The target was the ribonuclease P protein component from Methylococcaceae.

Target sequence: MRQHRFTRSDRLLNARDYSNVFANASRASNRYFTILRRSNGLAHPRLGLVVAKKNIKKAVQRNRVKRAIRESFRLNKPALPKQDFVVLVKASAADADSKMLRIAWEKLAIHGEKCATY

Starting nanobody, numbered sequentially along the chain: QVQLQESGGGLVQAGGSLRLSCAASRSLSDDYELNWYRQPPGMQRELVATIILGDKIMYADSVKGRFTISRDRARNTVYLQMNSLKPEDTGVYYCNAMDILGRGPPVPKYWGQGTQVTVSS

A model of the two together, with the target as the first chain:
Amino acid sequence: MRQHRFTRSDRLLNARDYSNVFANASRASNRYFTILRRSNGLAHPRLGLVVAKKNIKKAVQRNRVKRAIRESFRLNKPALPKQDFVVLVKASAADADSKMLRIAWEKLAIHGEKCATY
Amino acid sequence: QVQLQESGGGLVQAGGSLRLSCAASRSLSDDYELNWYRQPPGMQRELVATIILGDKIMYADSVKGRFTISRDRARNTVYLQMNSLKPEDTGVYYCNAMDILGRGPPVPKYWGQGTQVTVSS
Repeated sequence: MRQHRFTRSDRLLNARDYSNVFANASRASNRYFTILRRSNGLAHPRLGLVVAKKNIKKAVQRNRVKRAIRESFRLNKPALPKQDFVVLVKASAADADSKMLRIAWEKLAIHGEKCATY
Repeated sequence: QVQLQESGGGLVQAGGSLRLSCAASRSLSDDYELNWYRQPPGMQRELVATIILGDKIMYADSVKGRFTISRDRARNTVYLQMNSLKPEDTGVYYCNAMDILGRGPPVPKYWGQGTQVTVSS
């Protein structure tokens, strides 16, 4: 099986991309994340991350959370819908290990949402 | 509802600076996306700068390095510091807030009425 990479094309790169998702997104939440998403008209999904310092004060923890989500995104690209995803990370994510974060992200992004939608 | 009011626009020569202010009628939590847009004469409104959830800051390429967005939470005010102004920066500047964790879609959005910035050569 060919490896799935996380490249620049996998990222939301500019303010307009983020604002477009925020303006008219489906929303789902769990203990660790709120995920906003919107169809993008591309051949592949894209990812944006917001890991606010007010929620996770230590940089090492913010980077750990970012890596866990990016790694899961990379590995699961074929299963993800062709959407732009913005992941808003909650404070509780700092206490979770990487496996818990991956499972929680995948439940929302791949297996559907059972929370309030926009 | 949130009401937004821009101020600080005016006429300035190229190379000059202006600081725009956007006063909000009440506290804007970190659950908002806070934006500055501009509308050049005869053109569509374009996004200039953003603060997402009080933390992630992004700029349009055309203003990167010259403009700085910031906020003062105590004064419920968002700022745009504009340095090294060019005639191409001329337009009406609008403050915008989106309650991205609010009820929707559509996500609640609030716009100011705009402030004119004119940069003469």

All structures and effects on binding described here were computed, and none was measured in a laboratory.

## Variant 1: Arg103→Phe + Lys109→Val

In the binder's CDR3, Arg103→Phe replaced a residue with no persistent target contact, and Lys109→Val one that rested against the target's Ala23. The predicted effect was strongly negative, and the starting design remained the baseline. No reliable binding pose emerged. Exchanging two flexible, charged side chains for hydrophobic ones may have disturbed the loop, but neither mutation could be blamed individually.

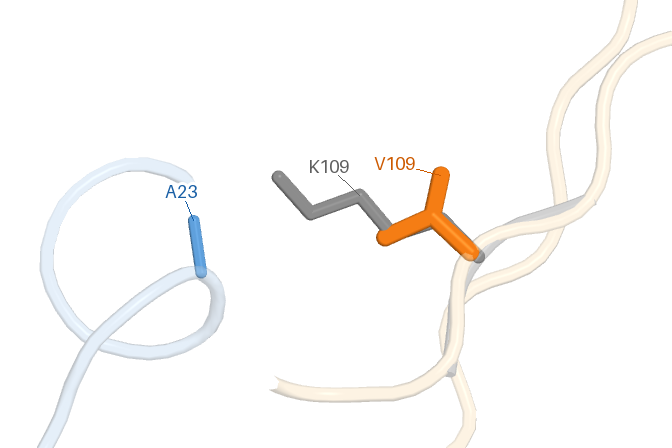
Lys109→Val near target Ala23, overlaid on the baseline pose, with the old side chain gray, the new one orange and target residues blue. In every panel, a dashed line is a polar contact in that particular model; a bond that most other predictions lack is treated as absent in the text.

## Variant 2: Gly104→Ile

Gly104→Ile added a branched side chain to a CDR3 position that only grazed the target's Tyr118. The variant underperformed in silico and was dropped. Its placement on the target was uncertain. Glycine permits backbone angles that other residues disfavor, and the loop may have needed that freedom.

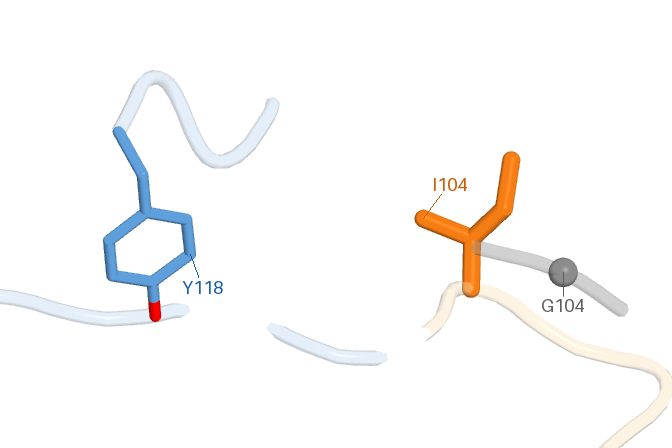
Gly104→Ile beside target Tyr118.

## Variant 3: Gly104→Tyr

Gly104→Tyr put an aromatic ring at the same position, on the fringe of the target's Tyr118. The predicted effect was negative, so glycine stayed. Again the complex could not be modelled with confidence. Similar results from two differently shaped side chains suggested a need for flexibility or a lack of room.

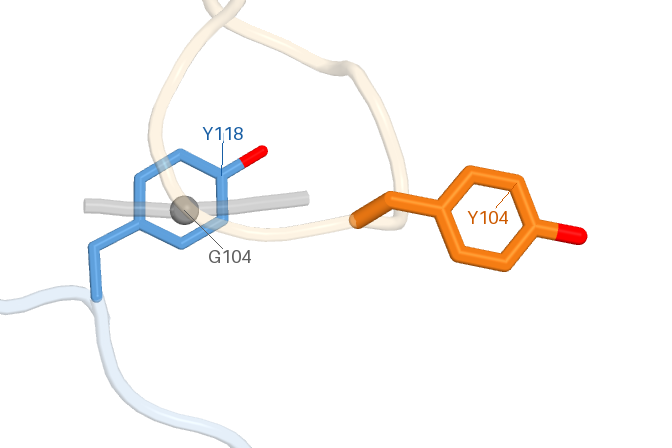
Gly104→Tyr near target Tyr118, overlaid on the baseline pose.

## Variant 4: Glu33→Ala + Met58→Ile

Glu33→Ala shortened a CDR1 residue lying against the target's helical Ser19 and Phe22. Met58→Ile altered a CDR2 residue touching the target's Asn14, Ala15 and Tyr18. This pair outperformed the baseline in silico by a wide margin and replaced it.

Ala33 touched only Phe22, while Ile58 kept methionine's partners. Elsewhere, the binder's Leu47 reached target Ser19, Ile100 reached target Leu36, and the Asp99 backbone hydrogen-bonded to target Arg27. The binder's Tyr37, Lys56 and Met98 lost their contacts with target Ser19, Tyr18 and Ala23, respectively. Removing a charge beside an aromatic ring and stiffening a hydrophobic side chain could each have improved the fit, but their contributions were not separated.

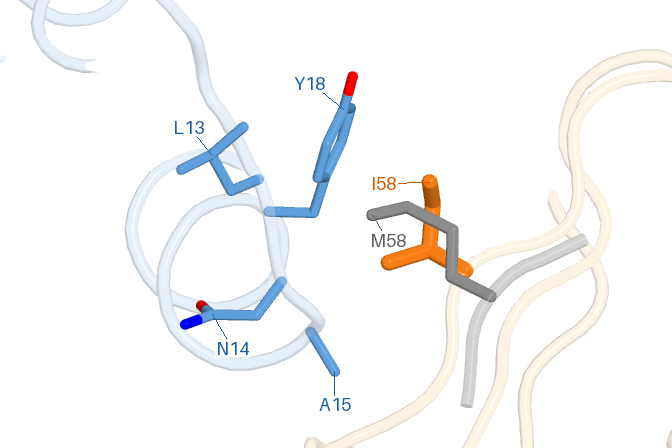
Met58→Ile with target Leu13, Asn14, Ala15 and Tyr18.

## Variant 5: Pro106→Arg

Pro106→Arg changed a CDR3 residue whose backbone hydrogen-bonded to Arg27, on a target strand. The predicted effect was positive, and the variant became the baseline. Arg106 kept that bond, and neighboring Pro105 gained a backbone-to-backbone hydrogen bond with Arg27. Since the new side chain found no partner, the benefit probably came from releasing proline's constraint on the loop.

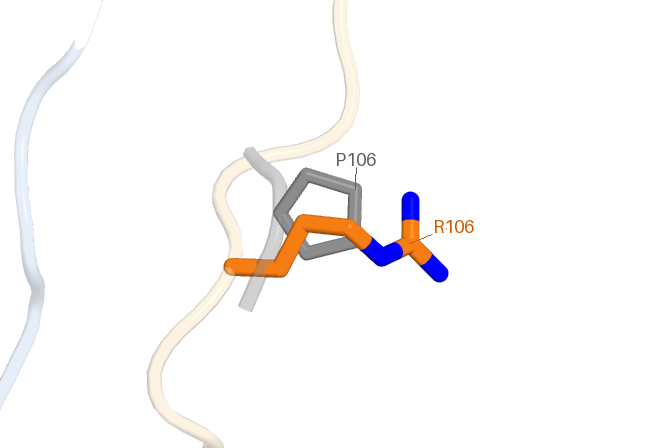
Pro106→Arg, with no target residue near enough to show.

## Variant 6: Ile58→Ala + Tyr59→Val

Ile58→Ala trimmed the CDR2 side chain covering the target's Asn14, Ala15 and Tyr18, and Tyr59→Val changed a neighbor that only brushed Ala15. The combination underperformed in silico and was not kept. Ala58 lost touch with Ala15, although Val59 formed a backbone-to-backbone hydrogen bond with it. Reduced hydrophobic packing may have outweighed that bond, though either mutation could have been responsible.

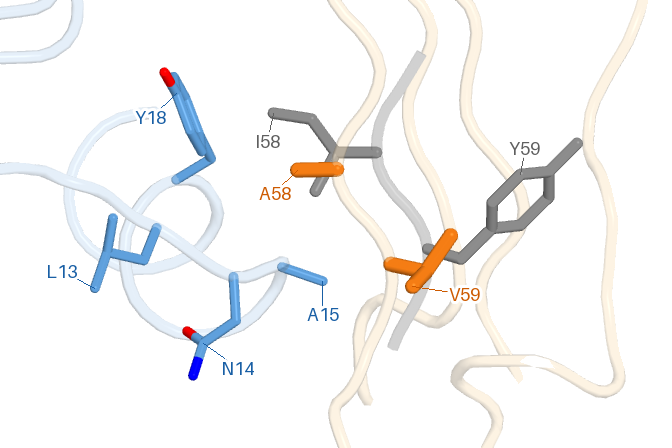
Ile58→Ala + Tyr59→Val with target Leu13, Asn14, Ala15 and Tyr18.

## Variant 7: Pro105→Gly

Pro105→Gly loosened CDR3 at a residue whose backbone was hydrogen-bonded to that of the target's Arg27. The predicted effect was neutral, and the baseline stood. Glycine made the same bond, which suggested that the interaction did not depend on the proline ring.

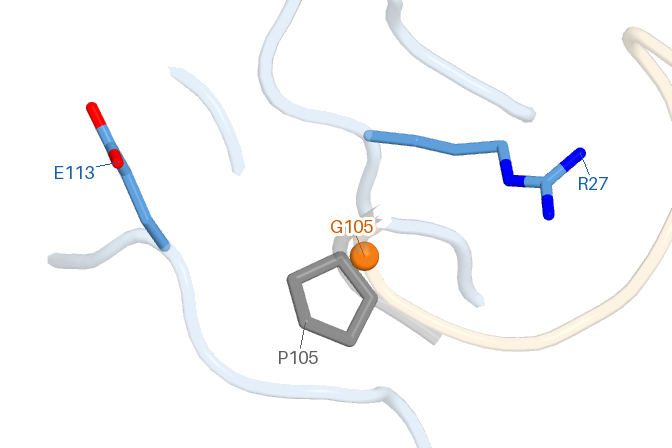
Pro105→Gly with target Arg27 and Glu113.

## Variant 8: Ile58→Leu

Ile58→Leu moved the branch point of the CDR2 side chain contacting the target's Asn14, Ala15 and Tyr18. In silico, leucine underperformed, and isoleucine was retained.

Leu58 no longer reached Asn14, and the binder's Lys109 lost a hydrogen bond to the backbone of target Phe22. New contacts from the binder's Tyr37, Lys56 and Ile100 to target Ser19, Tyr18 and Phe22, respectively, did not compensate. Because the two residues are isomers, shape probably mattered here beyond hydrophobicity alone.

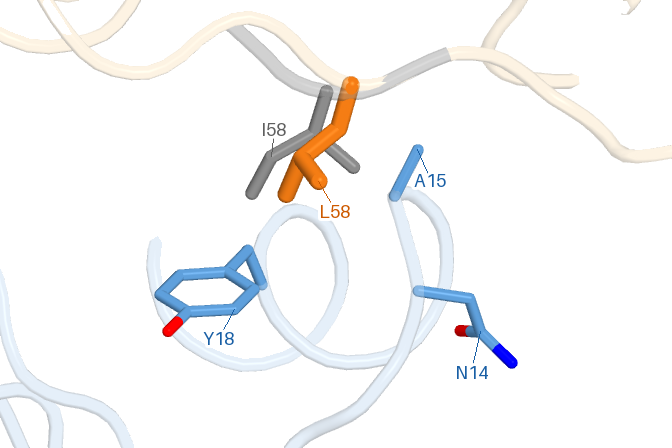
Ile58→Leu with target Asn14, Ala15 and Tyr18.

## Variant 9: Lys56→Phe

Lys56→Phe made an aromatic residue of the CDR2 lysine lying against the target's Val50. Predicted binding hardly changed, so lysine stayed. Phe56 still touched Val50, and the binder's Asp55 gained contacts with target Lys53 and the Lys54 backbone. However, the binder's Ala33, Ile52 and Ile58 lost contact with target Phe22, Tyr18 and Asn14, respectively. The gains and losses appeared to cancel.

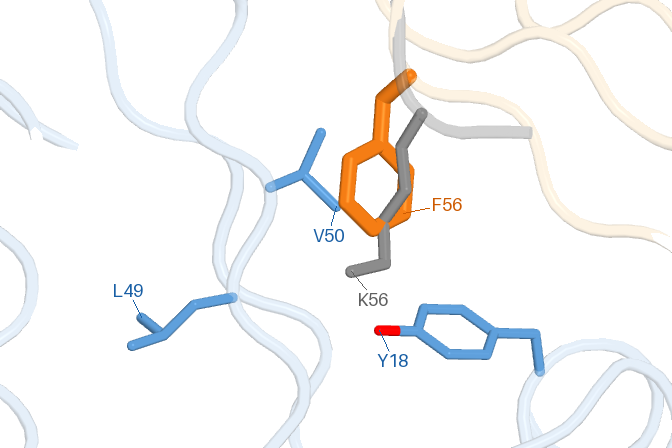
Lys56→Phe with target Tyr18, Leu49 and Val50.

## Variant 10: Asp55→Tyr

Asp55→Tyr replaced a CDR2 residue that touched the target's Ala52 and hydrogen-bonded to the backbone of its Lys53. A large negative effect was predicted, and the mutation was discarded.

Tyr55 lay along target Val51, Ala52 and Lys53 without making the hydrogen bond, while the binder's Ala33 and Lys109 lost their contacts with target Phe22. A small, acidic hydrogen-bond acceptor seemingly suited this lysine-rich loop better than a bulky ring did.

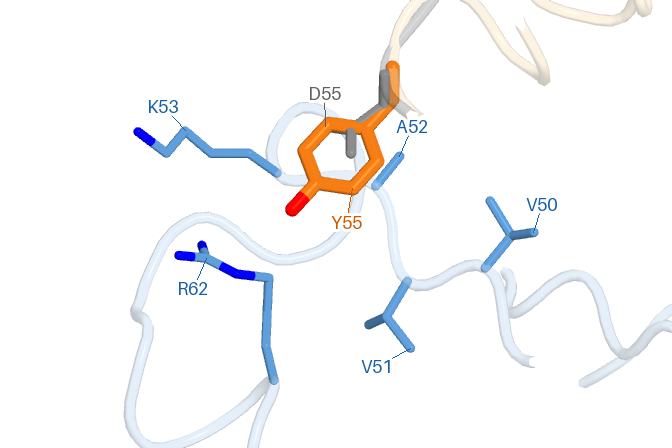
Asp55→Tyr with target Val50, Val51, Ala52, Lys53 and Arg62.

## Variant 11: Pro105→Leu + Pro108→Glu

Pro105→Leu and Pro108→Glu removed two CDR3 prolines, the first bonded backbone to backbone with the target's Arg27 and the second only skimming it. The variant underperformed in silico and was set aside.

Leu105 preserved the bond, Glu108 found no lasting partner, and the binder's Lys56 gained contact with target Tyr18. These contacts did not explain the decline. Glycine's tolerance at 105 made the loss of Pro108 a suspect, but leucine's bulk could not be excluded.

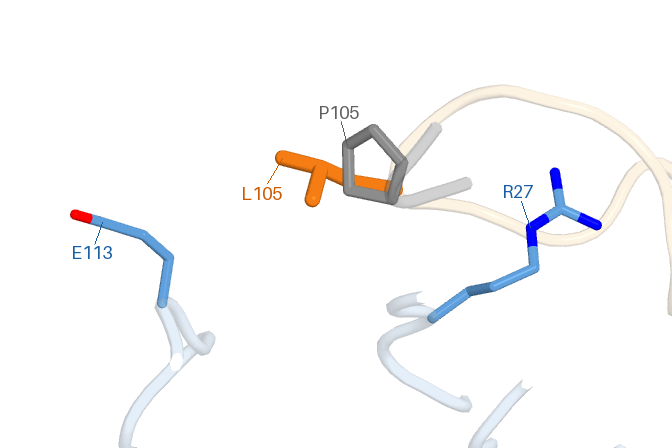
Pro105→Leu with target Arg27 and Glu113.

## Variant 12: Arg103→Gln

Arg103→Gln removed the charge from a CDR3 residue that now hydrogen-bonded to the target's Arg27 through its backbone. The variant matched the baseline in silico and was not adopted. Gln103 made the same bond, so the positive charge appeared dispensable.

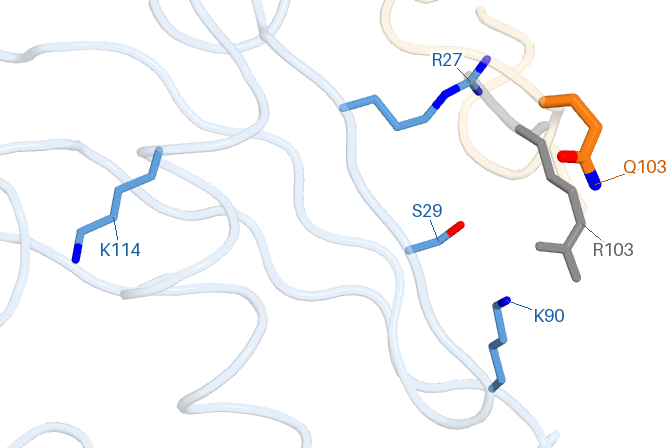
Arg103→Gln with target Arg27, Ser29, Lys90 and Lys114.

## Variant 13: Ile52→Tyr

Ile52→Tyr enlarged a CDR2 side chain nestled among the target's Tyr18, Phe22 and Val50. It underperformed severely in silico, leaving the baseline unchanged.

Tyr52 kept Phe22 and Val50 but lost Tyr18, and the binder's Leu53 and Asp55 parted from target Leu88 and Ala52, respectively. The binder's Asp30 traded packing for a salt bridge with target Lys54, and its Tyr37 and Met98 regained target Ser19 and Ala23. The ring was probably too large for this hydrophobic site and displaced the surrounding loop.

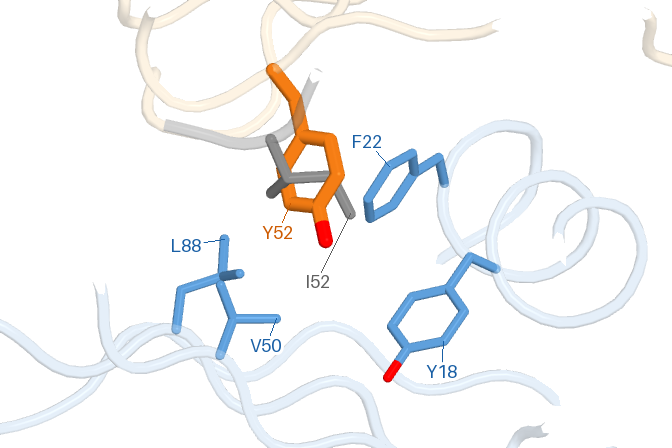
Ile52→Tyr with target Tyr18, Phe22, Val50 and Leu88.

## Variant 14: Leu101→Met

Leu101→Met lengthened a CDR3 side chain resting on the target's strand residues Thr34 and Leu88. The predicted effect was positive, and this variant took over as the baseline. Met101 held both contacts and extended to target Lys90. Its flexible, unbranched chain probably covered more of the surface while remaining hydrophobic enough to suit Leu88.

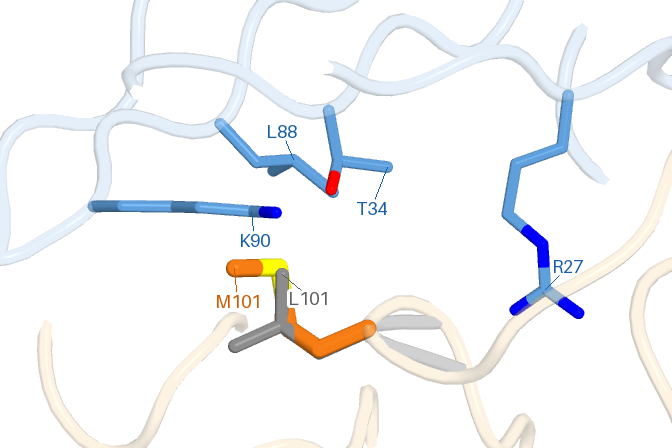
Leu101→Met with target Arg27, Thr34, Leu88 and Lys90.

## Variant 15: Asp30→Val

Asp30→Val exchanged an acidic CDR1 residue lying against the target's Lys54 for a hydrophobic one. No appreciable effect was predicted, and aspartate remained. Val30 also touched Lys54, although the binder's Ala33 lost contact with target Phe22. The charge at position 30 apparently contributed little.

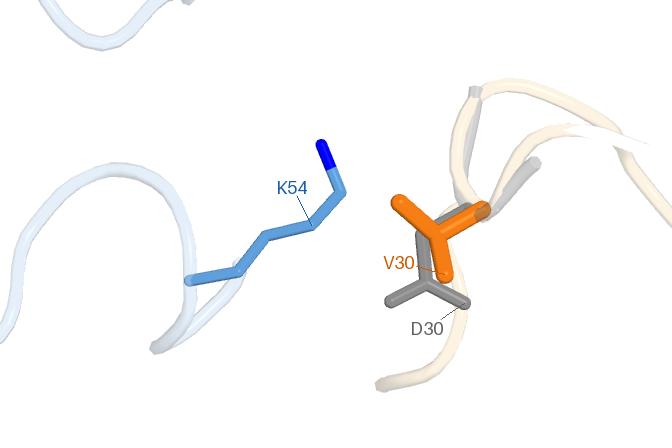
Asp30→Val beside target Lys54.

## Variant 16: Arg106→Tyr

Arg106→Tyr revisited the CDR3 residue whose backbone bonded to the target's Arg27. In silico the variant ran level with the baseline, which was retained. Tyr106 kept the bond. The equivalence of such different side chains supported the inference that the earlier gain came from removing proline.

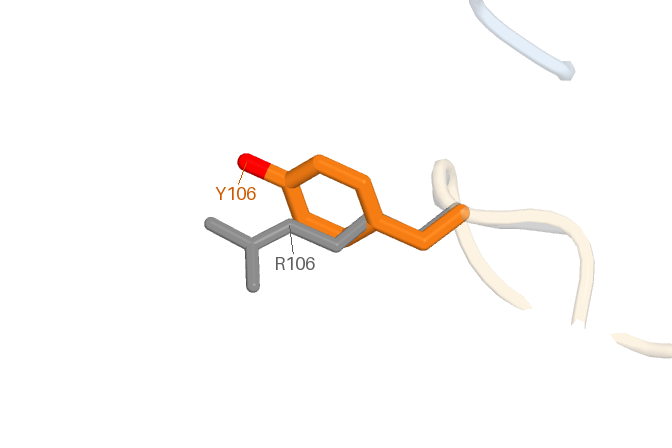
Arg106→Tyr, with no target residue near enough to show.

## Variant 17: Lys109→Arg

Lys109→Arg conserved the charge of a CDR3 residue that hydrogen-bonded to the backbones of the target's Phe22 and Ala23. The predicted effect was negligible, and lysine was kept. Arg109 bonded to Phe22 alone. Either basic side chain seemed able to serve the end of this helix, where backbone carbonyls are typically free to accept hydrogen bonds.

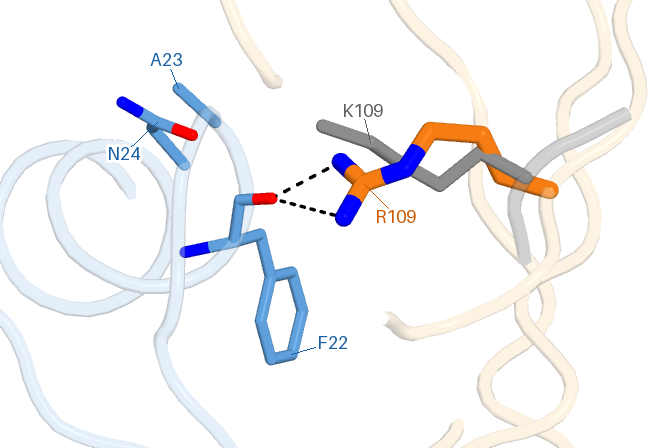
Lys109→Arg with target Phe22, Ala23 and Asn24.

## Variant 18: Arg103→Pro

Arg103→Pro constrained CDR3 at a residue bonded through its backbone to the target's Arg27. The variant neither outperformed nor underperformed in silico, so the baseline held. The bond survived, presumably through the carbonyl, since proline has no amide hydrogen. As with glutamine, the main chain appeared to supply what mattered.

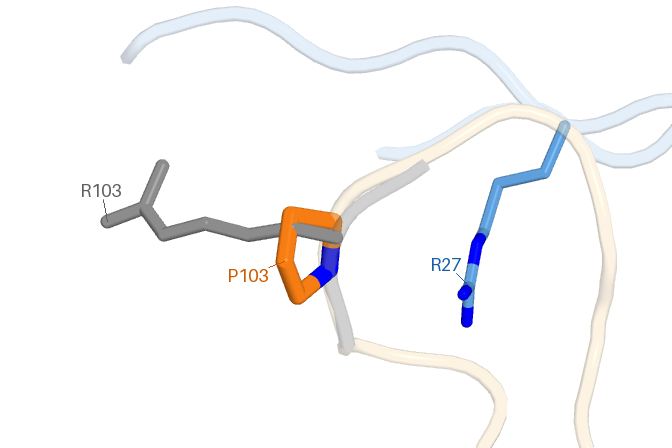
Arg103→Pro beside target Arg27.

## Variant 19: Asp30→Glu + Gly102→Tyr

Asp30→Glu lengthened the CDR1 residue touching the target's Lys54, and Gly102→Tyr added a ring where the CDR3 backbone hydrogen-bonded to the target's Arg27. The predicted effect was sharply negative, and the pair was rejected.

Both new residues kept their predecessors' contacts, but the binder's Asp99, Pro105 and Arg106 lost their backbone bonds to Arg27. That pattern, with the tolerance of valine at 30, pointed to tyrosine distorting CDR3, although it was never tested alone.

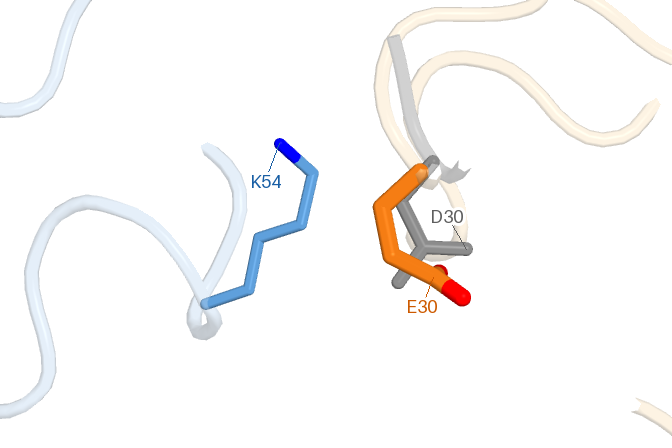
Asp30→Glu beside target Lys54.

## The resulting design

The best design was variant 14, carrying Glu33→Ala + Met58→Ile + Leu101→Met + Pro106→Arg. It far outperformed the starting nanobody in silico, and its interface was modelled with confidence.

Final sequence: QVQLQESGGGLVQAGGSLRLSCAASRSLSDDYALNWYRQPPGMQRELVATIILGDKIIYADSVKGRFTISRDRARNTVYLQMNSLKPEDTGVYYCNAMDIMGRGPRVPKYWGQGTQVTVSS

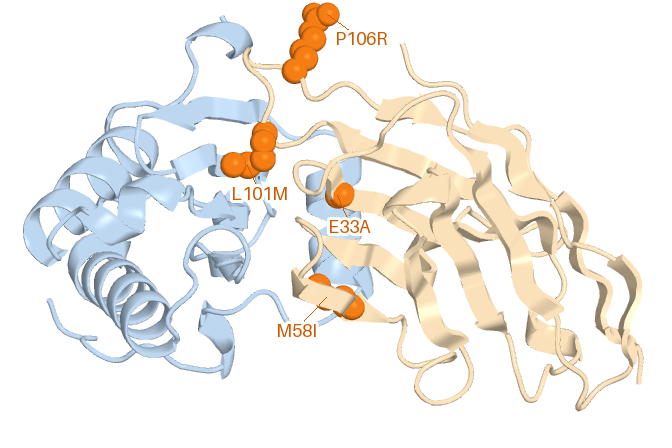
The final complex, with the target pale blue, the binder pale orange and side chains that differ from the start shown as orange spheres.

## What the predictions favored

On the target's helix and neighboring strands, the predictions favored closely fitting hydrophobic side chains. The binder's Ile52 sat among target Tyr18, Phe22 and Val50, while Ile58 covered target Asn14, Ala15 and Tyr18. Ala33, introduced together with Ile58, lay against target Phe22. The binder's Leu53, Ile100 and Met101 gathered around target Leu88, with methionine also reaching Lys90.

Polar contacts completed the modelled interface. The CDR3 backbone from Asp99 to Arg106 hydrogen-bonded to target Arg27, with glycine preferred at 104 and probably at 102, and arginine or tyrosine preferable to proline at 106. The binder's Asp55 bonded to the backbone of target Lys53, Asp31 formed a salt bridge with target Lys54, and either lysine or arginine at 109 met the backbone of target Phe22.

Binder positions 30, 56, 103 and 105 each accepted single substitutions without predicted gain. The changes to avoid were tyrosine at 52 or 55, leucine at 58 and bulky residues at 104, with weaker evidence, from paired mutations, against alanine at 58, tyrosine at 102, valine at 109 and glutamate at 108.